A glutamate on a helix of small ribosomal subunit protein bS6 sits in the middle of the site this nanobody covers. Around it lie the rest of the helix face, a short loop and the neighbouring strands. Every structure and outcome here comes from prediction, and none has been measured.

The target sequence: MKKYEAVFILDIRRTDDEGAAFCKEFSELIASLGGTLESTTPMGRRQFTYEIDKRKAGIYFDFVFELETAKVKDIKEKYKLDERILRNLIVIYDRPAATENAPVALNME

The starting nanobody: EVQLLESGGGEVQPGGSLRLSCAASGFAISDHAMSWYRQAPGKQREWVSTILSSGGTNYAESVKGRFTISRDNAKNTLYLQMSSLRAEDTAVYYCATPILEFLRNAIRVNFYWGQGTLVTVKP

In silico complex, binder last:
């Protein structure tokens, strides 16, 4: 188990619910791989400095989750051909263990 | 108010079977992924199985072929049918669900847990 951060940029022309369905799908995918979704941060619609796939803006989401390293490829494969997604990036979320033991998700209602 | 209540734990001999139940209230289990986790004494909590809102299922390698996750949407109840039980299956079993709350400027991940039910596989 390691903690990861994923940033997804959704195509505004293919997203008619501000990304709600995508966030639910991502949450269920993480659960089905035995991971734990810790946070989802909508970063909103943002203008690009340069066009991405002929789009000038996209809808940004940040996810923080725990997952076995061997399962990260399943996330990449799941979304490889998903036309809702302009870009995605998954990186290791590296921070001190004491901070990781301050579980915001465990205290949420 | 979201609540999860596990039941069906107990003592069983190796090779035996048990069926765990998780009664849910405050939400419809058909709308969310539902999971089973377990925690053995002195070990970290580990994922066992998930059933998706769509009905698809997935299992940890350690339980594949022995455990079956299912649900009864009319009773709002999640199940775990355990068979071919082994000593290493001894643990407190929890049901859990991540429920997303969409707010104006945020998405809150609300991870709800039951209180757990003890399964003991005696030698």

Numbering runs sequentially along each chain, with no antibody scheme. In the starting model, that glutamate, target E28, hydrogen-bonds to binder S53 and lies against binder A33 and L52. Binder D31, W47, T50 and N58 meet the same helix and the loop after it. CDR3 spreads L100, F102, I107, V109 and F111 over the early part of the helix and the strands.

The mutant F111M, in CDR3, scores below the starting design. The phenylalanine rests on target T36, whereas with methionine the nanobody cannot be placed reliably. A flexible chain may be a poor stand-in for a flat ring against this strand.

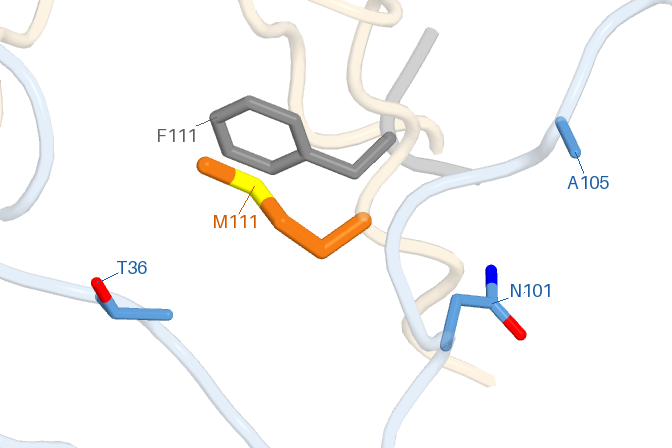
F111M with target T36, N101 and A105, showing the old side chain in gray, the new one in orange and target residues in blue. These views use one predicted model apiece and draw its polar contacts as dashes; some don't hold up in repeat predictions, and the text doesn't count them.

With Y112I, at the end of CDR3, predicted affinity is much lower. The tyrosine has no consistent contact with the target, yet the mutant's binding mode is uncertain. Contacts do not explain the loss, though the ring may support the base of the loop.

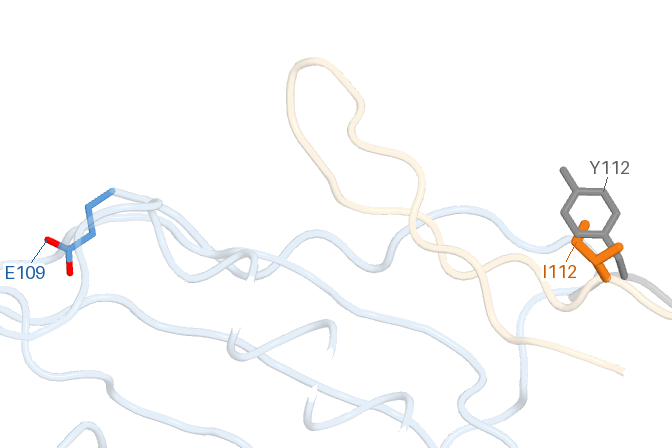
Y112I, shown with target E109.

R108S, also in CDR3, is expected to hurt badly. The arginine holds no target residue steadily, and the serine mutant finds no dependable orientation. Any role for the arginine is presumably indirect, perhaps in shaping the loop between binder I107 and V109.

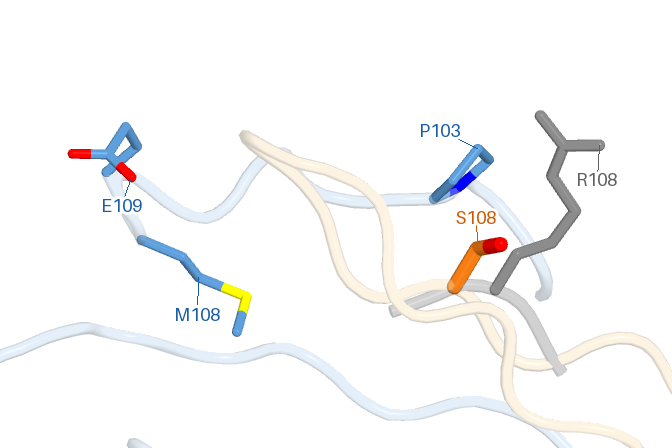
R108S, shown with target P103, M108 and E109.

The CDR2 substitution T50S makes the modelled interface deteriorate sharply. Threonine hydrogen-bonds to the backbone of target A31 and fits against A31 and S32, while serine leaves the complex poorly defined. Serine keeps the hydroxyl, so the missing methyl probably matters, either filling space against these small residues or aiming the hydrogen bond.

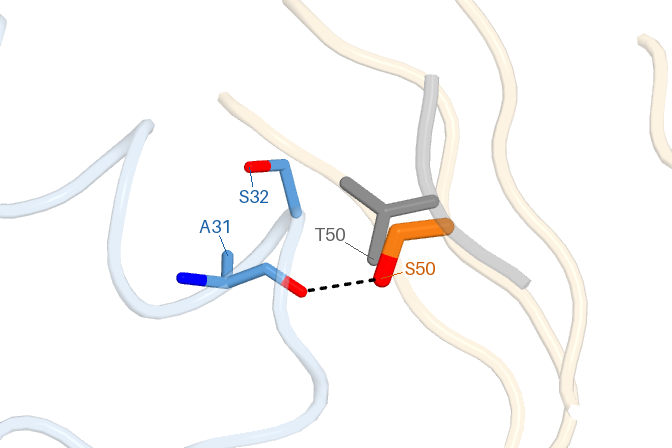
T50S, shown with target A31 and S32.

N110V, in CDR3, scores far below the starting design. The asparagine has no regular partner on the target, and the valine mutant gives no convincing placement. A change in loop conformation is possible, but the contacts offer no explanation.

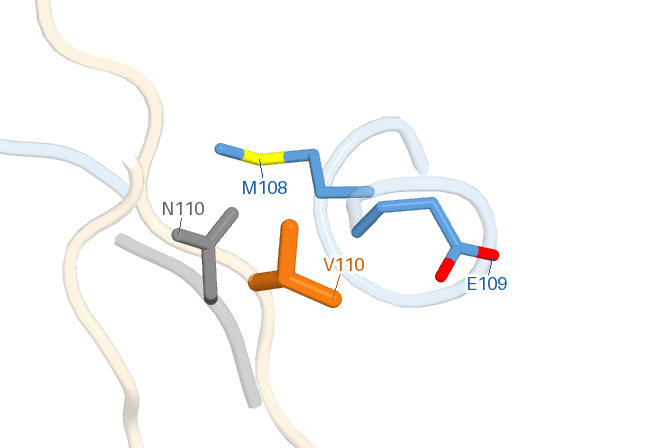
N110V laid onto the earlier design's pose, with target M108 and E109.

For P98I, near the beginning of CDR3, predicted affinity is much higher. Proline only grazes target S27, whereas isoleucine settles against L37 on the target's strand. Framework W47 also gains a hydrogen bond to the backbone of target A31. The new hydrophobic contact is a likely contributor, and releasing proline's backbone constraint may add to it. This mutant becomes the running best.

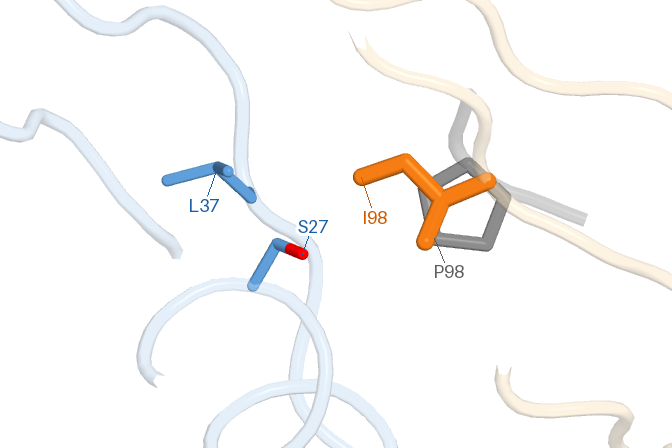
P98I, shown with target S27 and L37.

On that background, F102L in CDR3 makes the modelled interface deteriorate severely. The phenylalanine covers target A20 and C23, and with leucine no reliable complex emerges. These small helix residues seem to leave a surface that a broad ring covers better than a branched aliphatic chain.

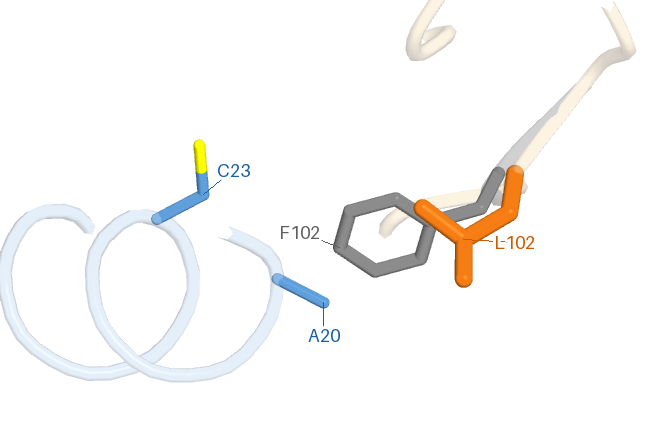
F102L, shown with target A20 and C23.

S53H, in CDR2, scores far below the running best. Here serine hydrogen-bonds to target K24 and E28, and its backbone also bonds to E28. Histidine keeps the bonds to E28 and leans against it, but loses K24. A small hydroxyl appears better suited to serving both charged side chains than a bulky ring.

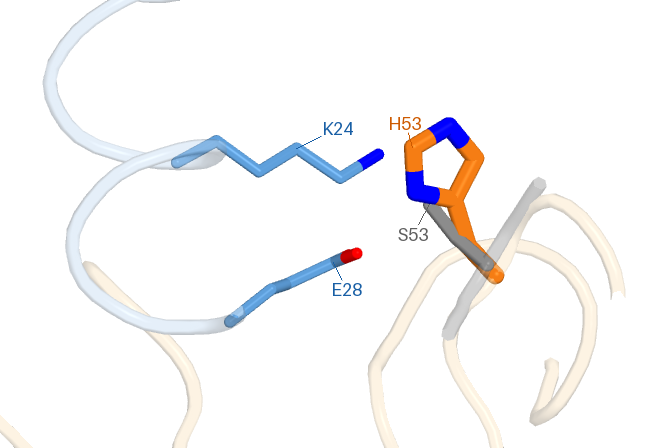
S53H, shown with target K24 and E28.

Next door in CDR2, L52I improves the modelled interface. Both isomers lie against target E28, but with isoleucine the backbone of binder A33 gains a hydrogen bond to that glutamate. Branching closer to the backbone may let E28 sit more favorably against CDR1. The substitution is carried forward, making the running best P98I+L52I.

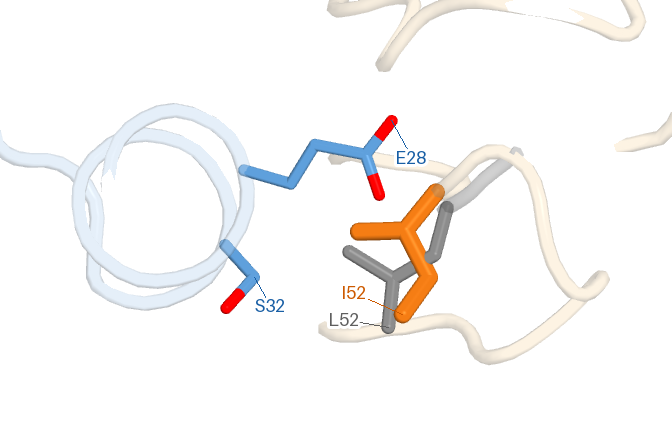
L52I, shown with target E28 and S32.

At the same position, I52R lowers predicted affinity. Arginine might seem a natural partner for target E28, but it leaves that residue and rests on S32. The hydrogen bonds from binder A33 to target E28 and from binder N58 to the target S32 backbone both disappear. The long side chain probably disturbs a polar network that a compact one supports.

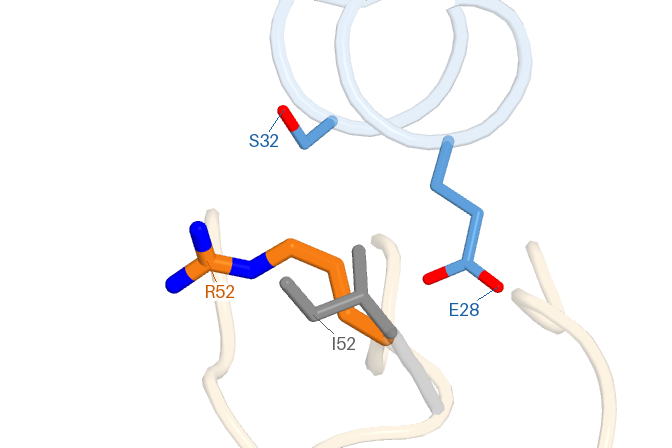
I52R, shown with target E28 and S32.

F102V, back in CDR3, is expected to hurt. Valine does not maintain the ring's contacts with target A20 and C23, and although binder I107 now touches C23, that apparently does not compensate. Together with the leucine mutant, this suggests that the position needs the reach and area of phenylalanine as well as its hydrophobicity.

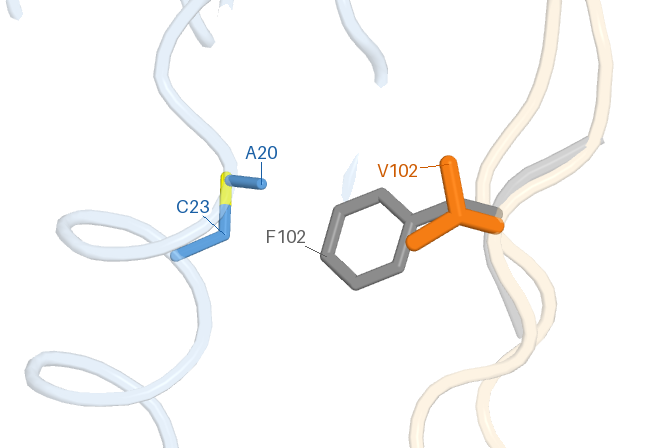
F102V, shown with target A20 and C23.

The CDR3 mutant F111Y scores above the running best. In this background the phenylalanine has no persistent target contact, while tyrosine lies on target T36 and hydrogen-bonds to the backbone of L37. The hydroxyl plausibly fastens the ring to the strand, a combination methionine cannot offer. The running best is now P98I+L52I+F111Y.

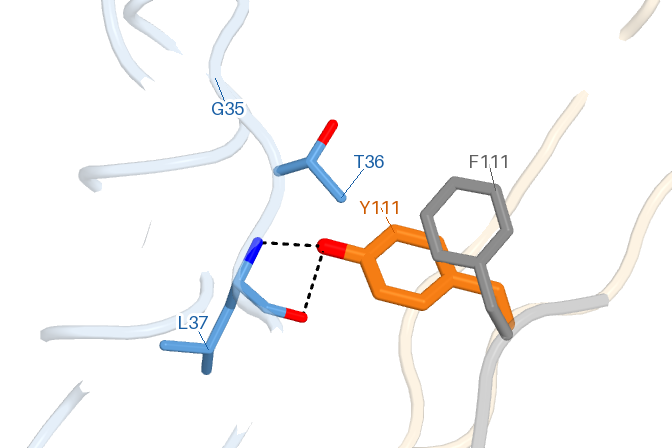
F111Y, shown with target G35, T36 and L37.

Predicted affinity is lower with I107T, in CDR3. Isoleucine spans target T40, P42 and F61, but threonine retains only T40. Binder Y111 picks up packing against target L37, without making up the difference. A smaller, more polar side chain seems to leave this largely hydrophobic patch underfilled.

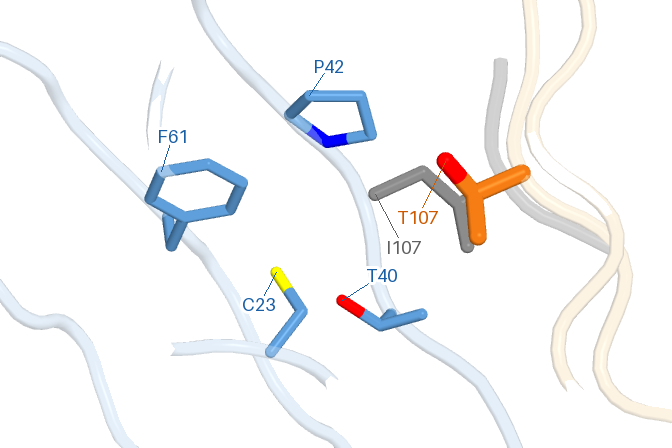
I107T, shown with target C23, T40, P42 and F61.

A106T, the adjacent CDR3 substitution, leaves predicted affinity essentially unchanged. Alanine and threonine each just brush target P42. The position probably lies at the rim of the interface, with room for a little extra bulk but little to gain from it. Alanine stays.

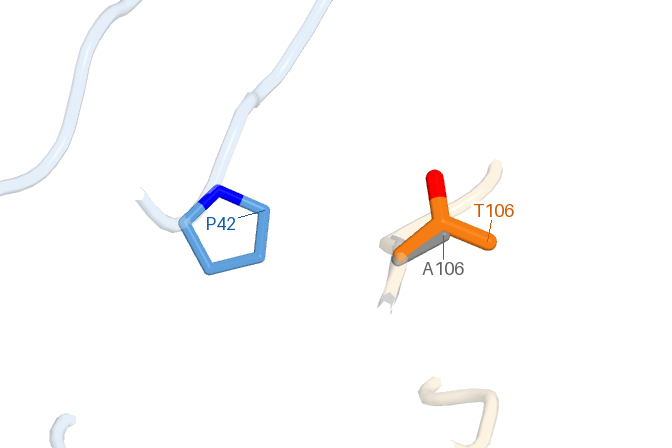
A106T, shown with target P42.

I98L scores about level with the running best. Leucine takes over the contact that this CDR3 isoleucine makes with target L37, suggesting that the spot accepts an aliphatic side chain with either branching pattern. Isoleucine is retained.

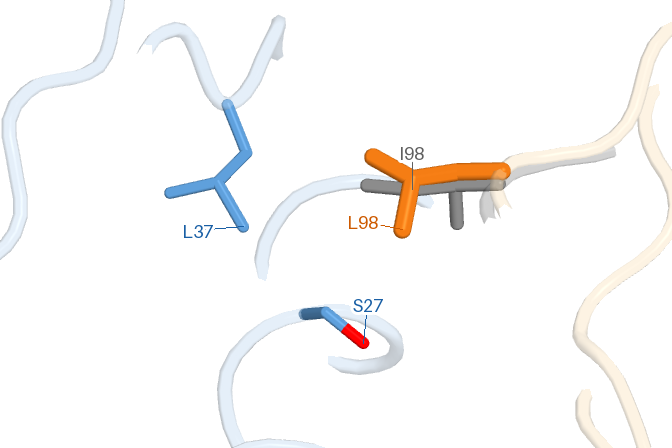
I98L, shown with target S27 and L37.

With I107R, the modelled interface deteriorates greatly. Like threonine at this CDR3 position, arginine keeps target T40 and gives up P42 and F61. Since a short polar residue and a long charged one lose the same contacts, the proline and phenylalanine patch probably calls for a nonpolar partner.

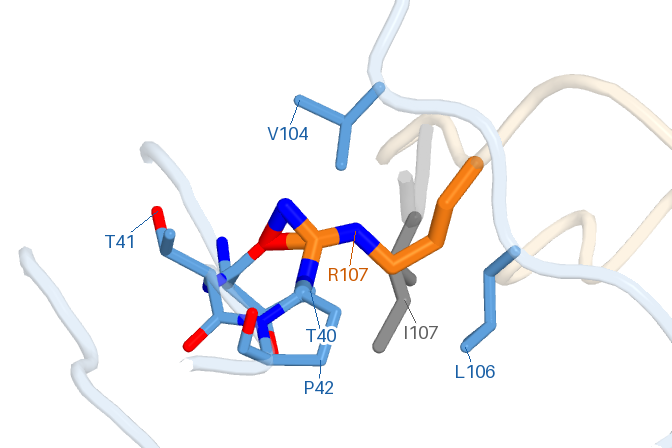
I107R, with the old binder laid onto the new pose and target T40, T41, P42, V104 and L106 drawn.

S35F, in CDR1, is expected to hurt considerably. Serine scarcely reaches target A31, whereas phenylalanine presses against it, and framework W47 loses its contact with target L33. The ring may be too large for the gap, making a local contact at the expense of the fit nearby.

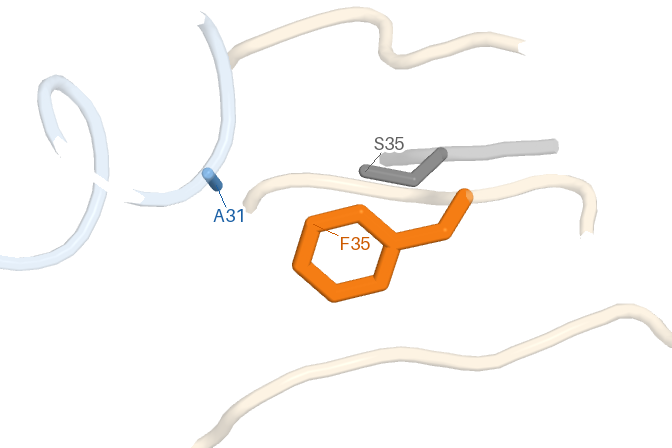
S35F, shown with target A31.

The modelled interface holds about steady with I98M, in CDR3. Methionine lies against target S27 instead of L37, and binder I107 loses touch with target F61. The contacts shift without an evident cost, so this position seems to tolerate several nonpolar side chains, and touching L37 may not be essential. The substitution is not carried forward.

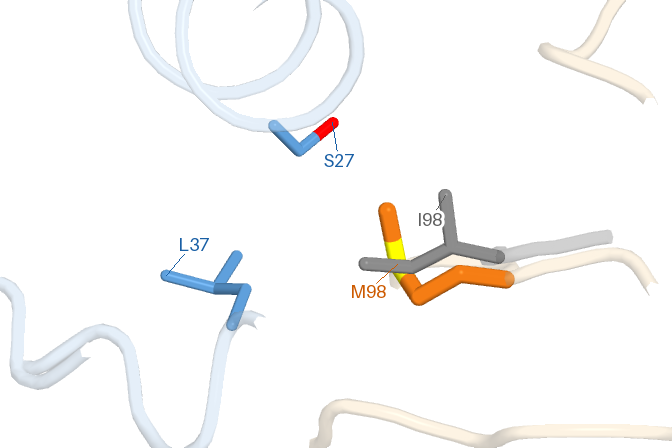
I98M, shown with target S27 and L37.

N58L, in CDR2, gives a far lower predicted affinity. Asparagine hydrogen-bonds to the backbone of target S32, and with leucine the nanobody has no well-defined position. Leucine is similar in size but its side chain cannot form that bond, which points to a need for a polar group near the end of the helix.

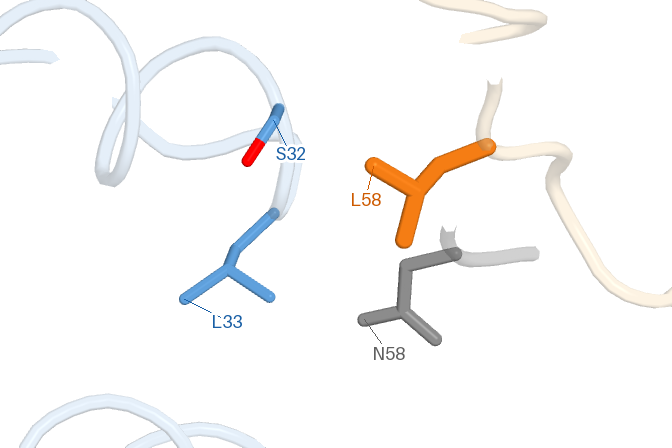
N58L, shown with target S32 and L33.

The best design overall is L52I+P98I+F111Y, which scores far above the start and has a confidently predicted interface.

Its sequence: EVQLLESGGGEVQPGGSLRLSCAASGFAISDHAMSWYRQAPGKQREWVSTIISSGGTNYAESVKGRFTISRDNAKNTLYLQMSSLRAEDTAVYYCATIILEFLRNAIRVNYYWGQGTLVTVKP

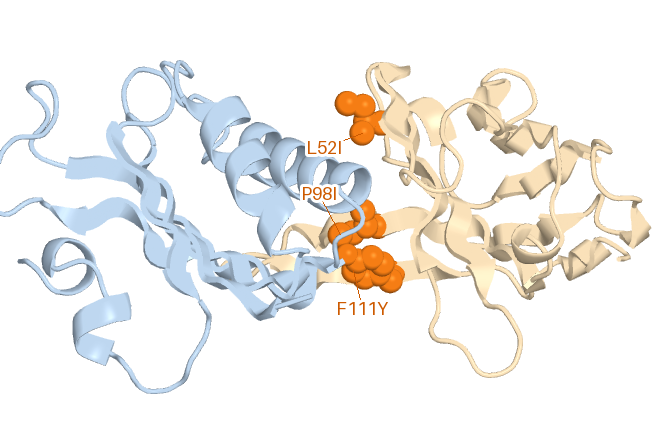
The whole final complex, with the target in pale blue, the binder in pale orange and the side chains of L52I, P98I and F111Y as orange spheres.

Along the target helix, the predictions favor compact binder residues that preserve a network of hydrogen bonds. Binder S53 serves target K24 and E28, while I52 packs beside the glutamate and the backbones of binder D31 and A33 bond to K24 and E28 respectively. Toward the end of the helix, binder T50 and N58 engage the backbone of target A31 and S32, with framework W47 alongside. Bulky replacements at binder positions 35, 52 and 53 are disfavored, as is giving up the methyl of T50 or the amide of N58.

From CDR3, the predictions favor nonpolar side chains matched to each patch: phenylalanine at 102 over target A20 and C23, isoleucine at 107 over target T40, P42 and F61, and isoleucine, leucine or methionine in preference to proline at 98. Tyrosine at 111 supplies both a ring for target T36 and a hydroxyl for the L37 backbone. Binder L100 and V109 add further packing, though no mutant tests them, and position 106 accepts alanine or threonine. The models argue against smaller aliphatic residues at 102 and polar or charged ones at 107. They also favor keeping binder R108, N110 and Y112, where the substitutions tried are costly even though these residues make no steady contact with the target.